# Mutants of a minibinder against ribonuclease P protein component 3

The target is ribonuclease P protein component 3 from Halorubrum lacusprofundi.

Target sequence: MYEAVHAHPDGDATVARHAATAERYGYEGIVVRTREALDPASKSSEHADEATALRDEYGIDVVDAVEIDADNATSASGAVGNYRSDRTVVCVVGGDDGLNRFAVEEPRVDVLVRPMGGGDFNHVLAKAARDNGVHVEFDLGPLFRATGGKRVRALADLRKLREIVTYYDTPHVVSANPRSHLDLRAPREVVAAAEAVGFDAEWVREGLRAWGEIATRNRERRSEAFIEPGVRRGRYEEDG

Starting binder: SKRESEPEFIANARAMPKEKIDELFERIREVPKDLPEEEKKRRYLKIAREVGAESVVLDDIRQ

The predicted pose of the binder on its target:
């Protein structure tokens, strides 16, 4: 199981601190959402690149990524184009109708992050995400850290999102959306907390595994595209 | 130190029958999002009382 983390300068902890804490809690890896916190795997030519050094030191996977928080769909599209070839996992922040639609209609996007903010997520978007292989994020951060009516509303929204996503068999990820190592929870703690508010345990575990599955798939695509032109038929046409 | 405690909300939800948790959140999602925060909180608490799940939300809403 993997967790997707915000690291310095966007988050409140270093990648190293996240990796050490995640290893202690039984995670198999972390996905580093903060572009500036980790060099892209595709640009490293040395065996001792930053991500490799962290994997060697902490004994878990460390995945370079990006979380694109754009003002509009045009800016998001440009950013996806800039980062797709360099980043293992590409996330787009949703939360409005335009960004939600862009993300689920763009096969180069791996994860639509936080779709329930100011925007709505519906049956049309769920079908588009399924058809384009875009994972929908379930952000459990509010369950652990929000207060007042915000936690209650966020959970009601997540339960609605789960109904829609499960009806269409839309792929999903789960995260506590940690901004520091203090926000990390062991996988069993995340699952148990989610169960208390009506999520199925195995479905939550699938969502925690999905980050690593996306990373593996994308590393394989990058490897095949780089090595053997004749073997890559579907890869040339898929997602660009 | 800061992260070790589970929010009391989770413990209270775990102690509640699943059917009440389901009804609670099904009714809460029907509350319009564009209401003032205090009005939303008042409606959440009213719903929780009617469902018999007040203990889940009471301390959370009063923050």
């Amino acid at each position: 199981m993997y967790e997707a983390v915000h690291a310095h300068p966007d988050g409140d902890a270093t990648v190293a601190r996240h990796a050490a804490t995640a290893e202690r809690y039984g995670y198999e890896g972390i996905v580093v959402r903060t572009r500036e916190a980790l060099d892209p795997a595709s640009k490293s030519s040395e065996h001792a690149d930053e991500a490799t050094a962290l994997r060697d030191e902490y004994g878990i996977d460390v995945v370079d990524a990006v979380e694109i928080d754009a003002d509009n769909a045009t800016s998001a599209s440009g950013a996806v184009g800039n980062y797709r070839s360099d980043r293992t996992v590409v996330c787009v922040v949703g939360g409005d109708d335009g960004l939600n639609r862009f993300a689920v209609e763009e096969p180069r996007v791996d994860v639509l992050v936080r779709p329930m903010g100011g925007g709505d997520f519906n049956h049309v978007l769920a079908k588009a995400a399924r058809d384009n292989g875009v994972h929908v994020e379930f952000d459990l951060g509010p369950l652990f850290r929000a207060t007042g009516g915000k936690r209650v509303r966020a959970l009601a929204d997540l339960r609605k999102l789960r109904e829609i996503v499960t009806y269409y068999d839309t792929p999903h990820v789960v995260s506590a959306n940690p901004r520091s190592h203090l926000d990390l929870r062991a996988p069993r703690e995340v699952v148990a907390a989610a169960e208390a508010v009506g999520f199925d345990a195995e479905w939550v575990r699938e969502g925690l595994r999905a980050w690593g599955e996306i990373a593996t798939r994308n590393r394989e695509r990058r490897s095949e595209a780089f090595i053997e032109p004749g073997v890559r038929r579907g890869r040339y046409e898929e997602d660009g | 130190s800061k992260r070790e405690s589970e929010p009391e909300f989770i413990a209270n939800a775990r102690a509640m029958p699943k059917e009440k948790i389901d009804e609670l959140f099904e009714r809460i999602r029907e509350v319009p999002k564009d209401l003032p925060e205090e009005e939303k909180k008042r409606r959440y608490l009213k719903i929780a009382r009617e469902v018999g799940a007040e203990s889940v939300v009471l301390d959370d809403i009063r923050q």

All structures and effects on binding reported here come from computation, not experiment.

## Ile21 to Tyr, Glu26 to Asn, Gln63 to Asn

On binder helix 2, Ile21 rests against target Val197 and Glu26 lies near the like-charged target Glu163; terminal Gln63 grazes the target. The predicted outcome is a loss of binding, so the starting design remains the incumbent.

Tyr21 adds a hydrogen bond to the target Val197 backbone, and Asn26 removes the repulsion. These apparently favorable changes do not explain the loss.

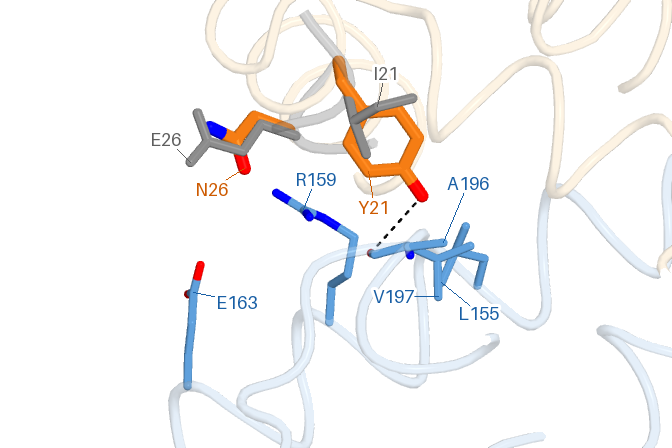
Ile21 to Tyr and Glu26 to Asn near target Val197 and Glu163, with old side chains gray, new ones orange and target residues blue. The close-ups each come from a single predicted structure, whose polar contacts are dashed; some don't hold up in repeat predictions, and the text doesn't count them.

## Phe9 to Asp, Asp22 to Asn, Ile61 to His

Binder Phe9, on helix 1, contacts target Leu143, Arg151 and Leu155. Asp22 pairs with target Arg159, and Ile61 brushes target Gly148 and Gly149. Carrying these mutations, the binder is predicted to bind far worse than the incumbent.

No reliable pose emerges. Placing a charge in a largely nonpolar patch and removing a salt bridge are both plausible causes.

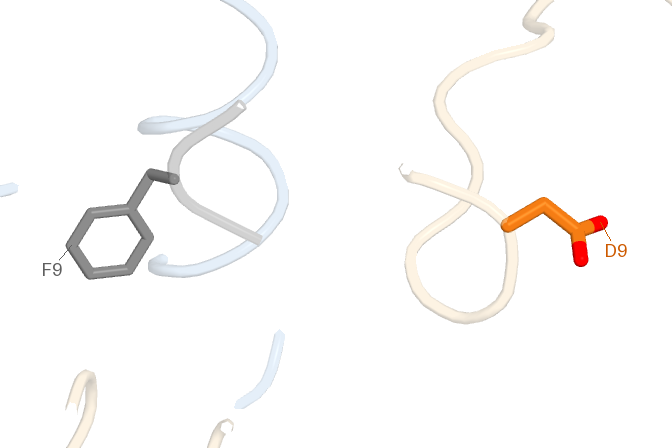
Phe9 to Asp, with the old binder overlaid on the new pose and no target residue near enough to draw.

## Arg29 to Pro, Tyr44 to Met

Binder Arg29, on helix 2, contacts target Arg153, Ala156 and Lys160 and pairs with target Glu163. Tyr44, on helix 3, meets target Gly149, Val152 and Arg153. The mutant is predicted to preserve affinity and is not adopted.

Pro29 keeps only target Ala156, and Met44 only target Arg153, suggesting that the lost polar bonds contribute little or are offset elsewhere.

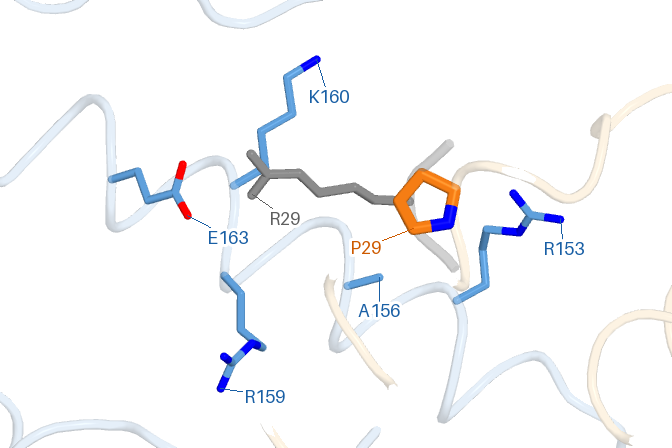
Arg29 to Pro beside target Ala156, Lys160 and Glu163.

## Pro7 to Asp, Arg29 to Tyr

Binder Pro7, on helix 1, leans on target Phe144 and Arg151, while Arg29 lies against target Lys160 and pairs with target Glu163. This mutant's modelled binding is stronger than the incumbent's, and both mutations are carried forward.

Asp7 makes no stable contact. Tyr29 gives up the salt bridge but covers target Ala156, Asp157 and Lys160. A neutral ring may suit that lysine's surroundings better than arginine, although neither mutation is tested alone.

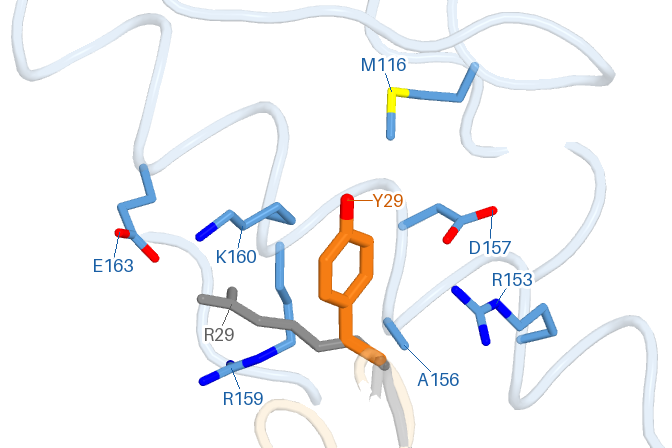
Arg29 to Tyr beside target Ala156, Asp157 and Lys160.

## Arg14 to Trp, Lys33 to Trp

Binder Arg14, on helix 1, touches target Ala196 and bonds to the target Ala192 backbone. Loop residue Lys33 contacts target Arg153 and pairs with target Asp157. The double tryptophan mutant is expected to bind far less tightly than the incumbent.

Its placement is uncertain. Bulky rings may be poor substitutes for flexible, charged side chains at one or both sites.

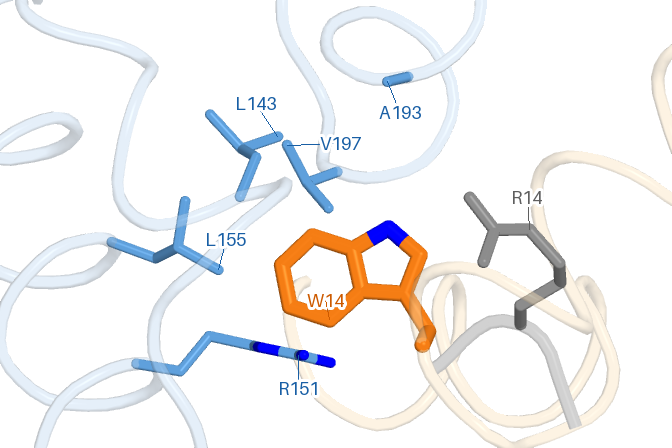
Arg14 to Trp, with the old binder overlaid on the new pose, near target Leu143, Ala193 and Val197.

## Glu6 to Ala, Lys41 to Arg, Ile61 to Phe

Binder Glu6, on helix 1, has no stable partner. Lys41, on helix 3, contacts target Gly149, which Ile61 on helix 4 only grazes. The computed outcome is a gain in binding, and this mutant becomes the incumbent.

Ala6 settles against target Phe144, Phe61 covers target Gly148, Gly149 and Val152, and Arg41 disengages. Binder Asp7 now pairs with target Arg185. The added packing and salt bridge may share the credit.

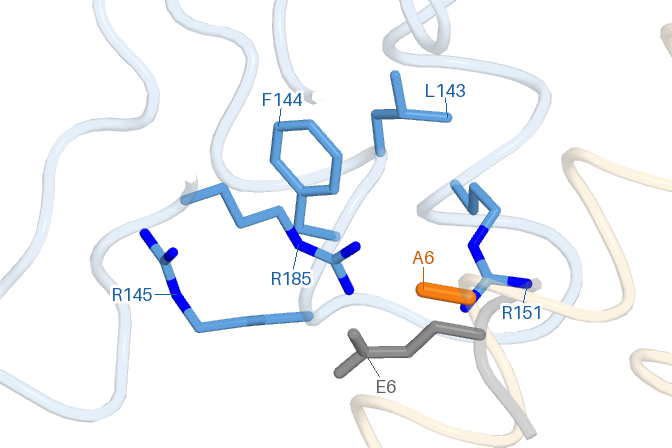
Glu6 to Ala near target Phe144, Arg151 and Arg185.

## Lys2 to Asp, Phe25 to Ile, Tyr44 to Asp

Binder Phe25, on helix 2, spans target Val152, Leu155, Ala156 and Arg159. Tyr44 covers target Gly149, Val152 and Arg153, and Lys2 is peripheral. With these mutations, the binder is predicted to bind far worse than the incumbent.

Asp2 reaches target Arg145 and Asp44 pairs with target Arg153, but Ile25 loses target Val152 and Leu155. Lost nonpolar packing may outweigh the new salt bridge.

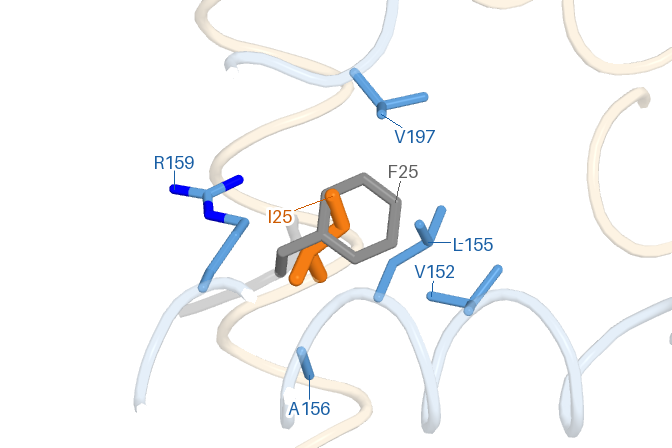
Phe25 to Ile beside target Val152, Leu155 and Ala156.

## Lys2 to Gln, Tyr44 to Arg, Val56 to Leu

Binder Lys2 skims target Phe144 and Arg145, Tyr44 covers target Gly149, Val152 and Arg153, and Val56 on helix 4 has no lasting contact. The mutant is modelled as affinity-preserving, and the incumbent stays.

Gln2 bonds to the target Arg145 backbone, Arg44 retains only target Gly149, and Leu56 grazes target Val152. Small gains and losses may cancel.

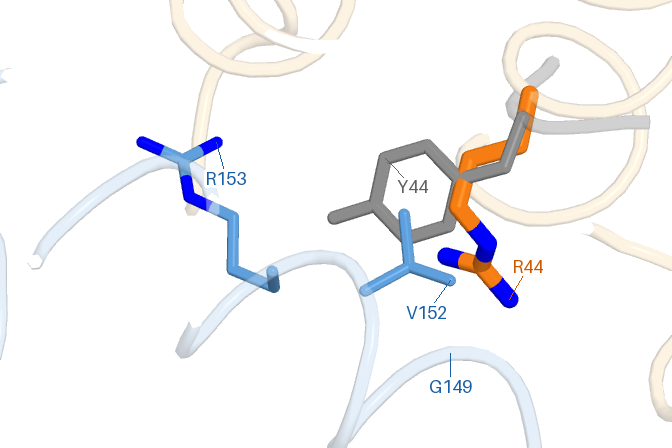
Tyr44 to Arg near target Gly149, Val152 and Arg153.

## Ala6 to Thr, Tyr29 to Gln

Binder Ala6 touches target Phe144, and Tyr29 lies across target Ala156, Asp157 and Lys160. Predicted binding for this mutant is far weaker than the incumbent's.

Both replacements keep that packing and add hydrogen bonds, while binder Arg3 loses target Leu184 and Arg185. The contacts do not account for so large a drop.

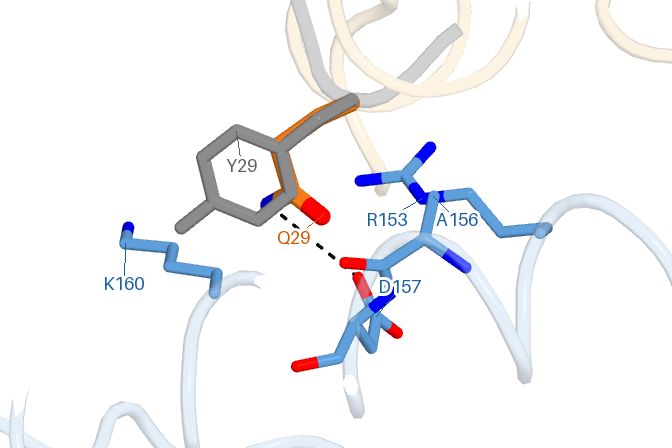
Tyr29 to Gln beside target Ala156, Asp157 and Lys160.

## Phe25 to Leu, Val31 to Trp

Binder Phe25 spans the target helix from Val152 to Arg159, and loop residue Val31 bonds through its backbone to target Arg153. The mutant is expected to bind much less tightly than the incumbent.

Trp31 keeps its backbone bond, but binder Ile28 loses its own to target Arg153, and Leu25 no longer reaches target Val152. Either the smaller leucine or the bulkier loop residue could disturb the fit.

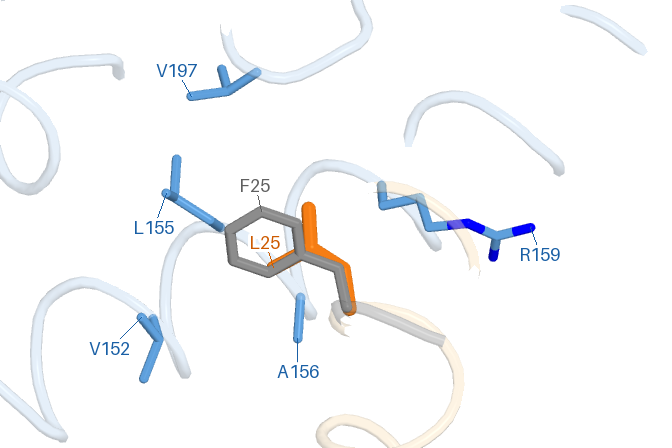
Phe25 to Leu beside target Val152, Leu155 and Arg159.

## Tyr29 to His, Tyr44 to Asp

Both binder tyrosines engage target Arg153, Tyr29 through its backbone and Tyr44 by packing. The predicted outcome of replacing them is a loss of binding.

His29 bonds to target Asp157 but leaves target Arg153 and Ala156. Asp44 again trades packing for a salt bridge, which may not repay the cost of stripping water from its carboxylate.

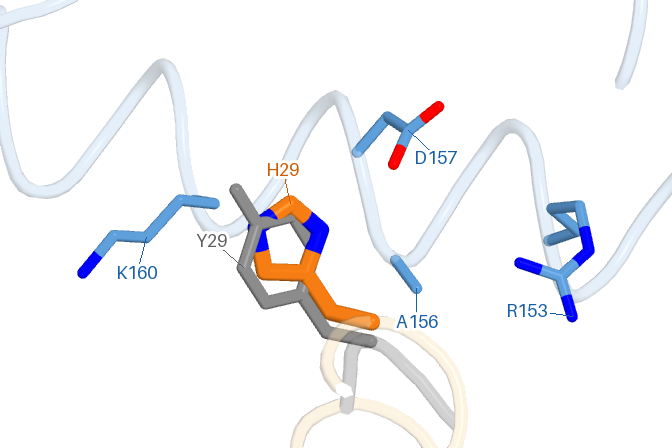
Tyr29 to His near target Arg153, Asp157 and Lys160.

## Ile21 to Leu, Phe25 to Val, Tyr29 to Asn

Along binder helix 2, Ile21 meets target Val197, while Phe25 and Tyr29 cover the target helix from Val152 to Lys160. Carrying all three mutations, the binder is predicted to bind like the incumbent, which is retained.

Leu21 keeps its partner, Val25 loses target Val152, and Asn29 hydrogen-bonds to target Arg153 and the Ala156 backbone. Those bonds may compensate; a ring at position 25 is evidently not essential in this combination.

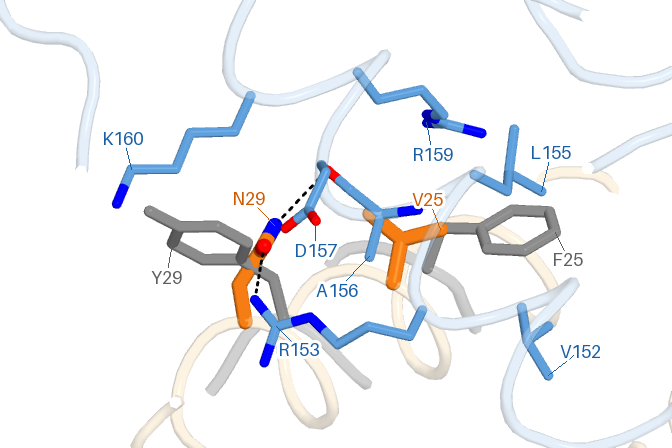
Tyr29 to Asn and Phe25 to Val near target Val152, Arg153 and Ala156.

## Lys2 to Arg, Ile10 to Phe, Tyr29 to Arg

On binder helix 1, Lys2 is peripheral and Ile10 sits among target Leu143, Phe144 and Ala193. Tyr29 covers target Ala156, Asp157 and Lys160. The mutant is predicted to lower affinity sharply.

Arg2 stays marginal, and Arg29 regains target Glu163 but sheds packing. Phe10 extends to target Ala196 and Val197, while binder Phe9 loses target Leu143, so the larger ring may displace its neighbors.

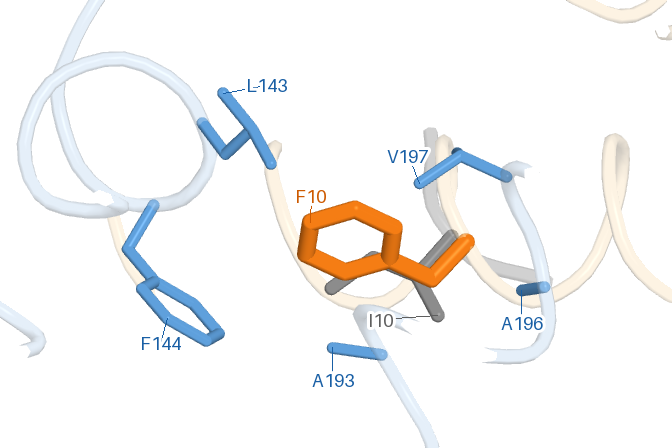
Ile10 to Phe among target Leu143, Phe144 and Ala193.

## Phe25 to Tyr, Tyr29 to Asp, Lys33 to Asp

Binder Phe25 and Tyr29 flank target Ala156, and Lys33 pairs with target Asp120 while touching target Arg153. This mutant's computed binding is far weaker than the incumbent's.

Tyr25 keeps the same partners, and both aspartates form salt bridges with target Arg153. However, Asp29 approaches the like-charged target Asp157, and the pairing with target Asp120 disappears. These costs, or burial of the new hydroxyl, may dominate.

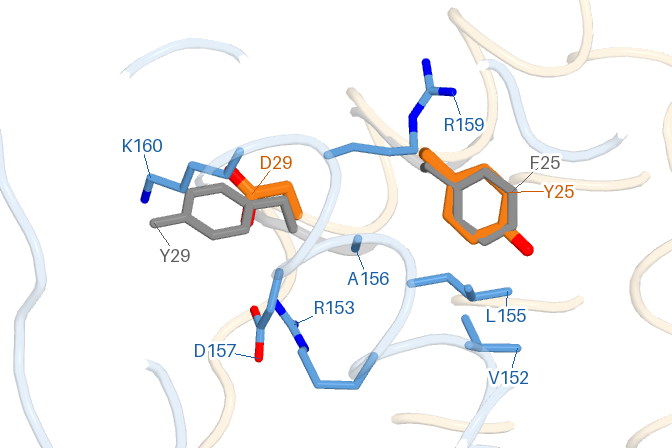
Phe25 to Tyr and Tyr29 to Asp near target Arg153, Ala156 and Asp157.

## Tyr29 to Pro, Asp59 to Pro

Binder Tyr29 engages target Arg153, Ala156, Asp157 and Lys160, whereas Asp59 on helix 4 has no stable partner. The mutant is expected to bind about as tightly as the incumbent and is not kept.

Pro29 touches only target Ala156, and Pro59 stays unengaged. New packing by binder Ile28 and Val57 may offset the missing ring.

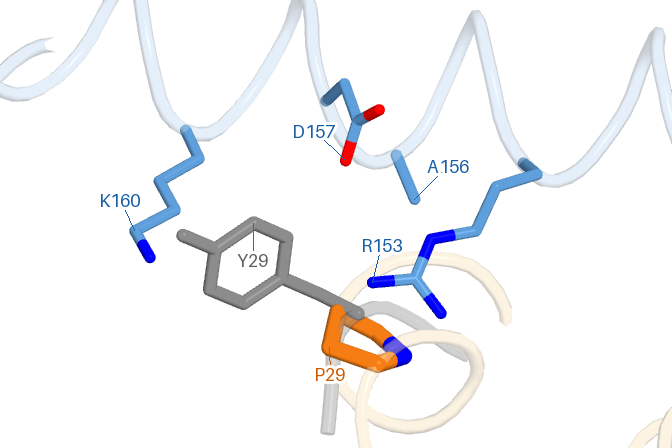
Tyr29 to Pro beside target Arg153, Ala156 and Lys160.

## Ile21 to Leu, Val57 to Leu, Phe61 to Ile

Binder Ile21 contacts target Val197. On helix 4, Val57 just reaches target Val152, and Phe61 covers target Gly148, Gly149 and Val152. The predicted outcome is a slight gain in binding, and all three mutations are carried forward.

Leu21 keeps its partner, and Leu57 takes over target Gly148 and Val152 as Ile61 withdraws. Shifting the packing by a helical turn may improve the fit a little.

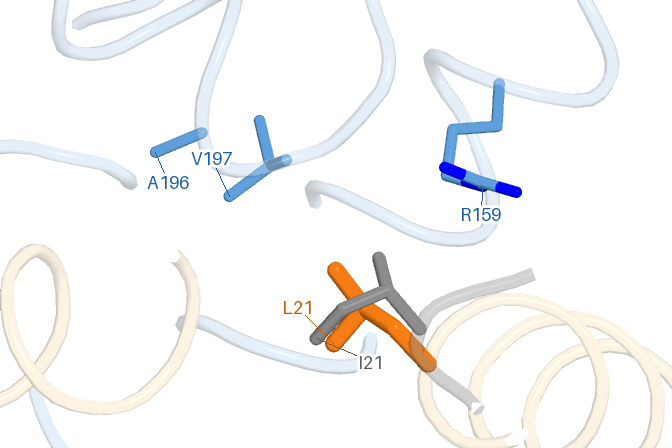
Ile21 to Leu near target Arg159, Ala196 and Val197.

## Arg41 to Lys, Tyr44 to Ala, Asp59 to Glu

Binder Arg41 is unengaged, and Tyr44 contacts target Gly149 and Arg153. Asp59 now meets target Thr147 and Gly148 and pairs with target Arg151. With these mutations, the binder is modelled to bind like the incumbent, which stays.

Glu59 reproduces the aspartate's contacts, Lys41 grazes target Arg153, and Ala44 loses contact. The tyrosine appears dispensable here.

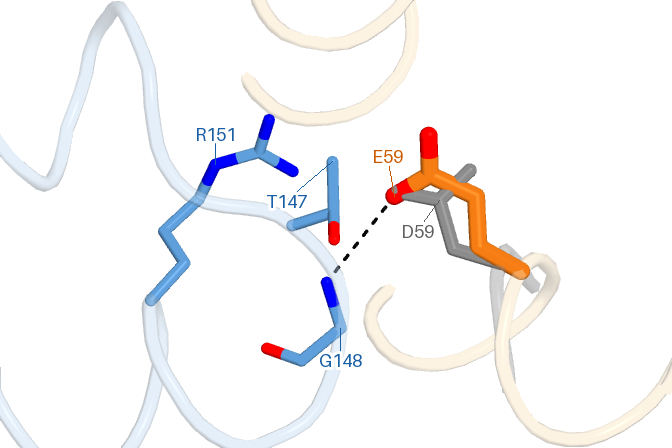
Asp59 to Glu beside target Thr147, Gly148 and Arg151.

## The final design and what the predictions favor

The best design carries Glu6 to Ala, Pro7 to Asp, Ile21 to Leu, Arg29 to Tyr, Lys41 to Arg and Val57 to Leu, with position 61 back at isoleucine. Its interface is confidently modelled, and its predicted binding is far better than the starting binder's.

Final sequence: SKRESADEFIANARAMPKEKLDELFERIYEVPKDLPEEEKRRRYLKIAREVGAESVLLDDIRQ

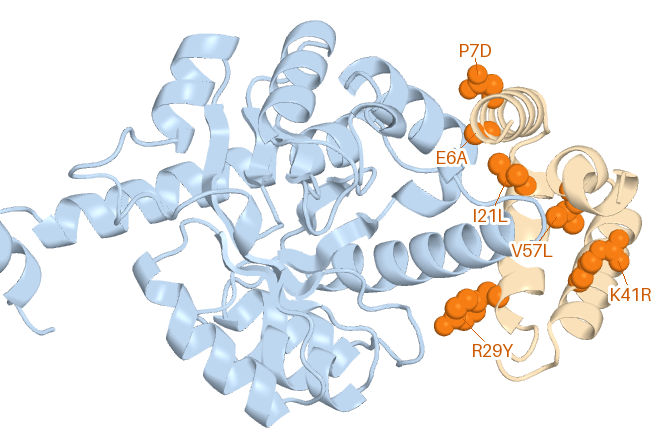
The final complex, with the target pale blue, the binder pale orange and side chains that differ from the start as orange spheres.

Because the mutations come in groups, individual preferences are inferences. The predictions favor a nonpolar core: binder Ala6, Phe9 and Ile10 around target Leu143 and Phe144, Leu21 or Ile21 on target Val197, and Phe25, Ile28 and Leu57 around target Val152. They favor complementary charges at the rim, with binder Asp7, Asp22 and Asp59 facing target Arg185, Arg159 and Arg151, and binder Arg3 and Lys33 facing target Glu189 and Asp120.

Binder position 29 does well with tyrosine, though proline and asparagine are tolerated in some combinations. Phenylalanine is safest at 25, where only the valine mutant holds level, and position 44 accepts varied side chains. The predictions disfavor combinations with aspartate at 9, 29, 33 or 44, or aromatic bulk at 10, 14, 21, 31 or 33. Extra hydrogen bonds or salt bridges do not by themselves signal better predicted binding.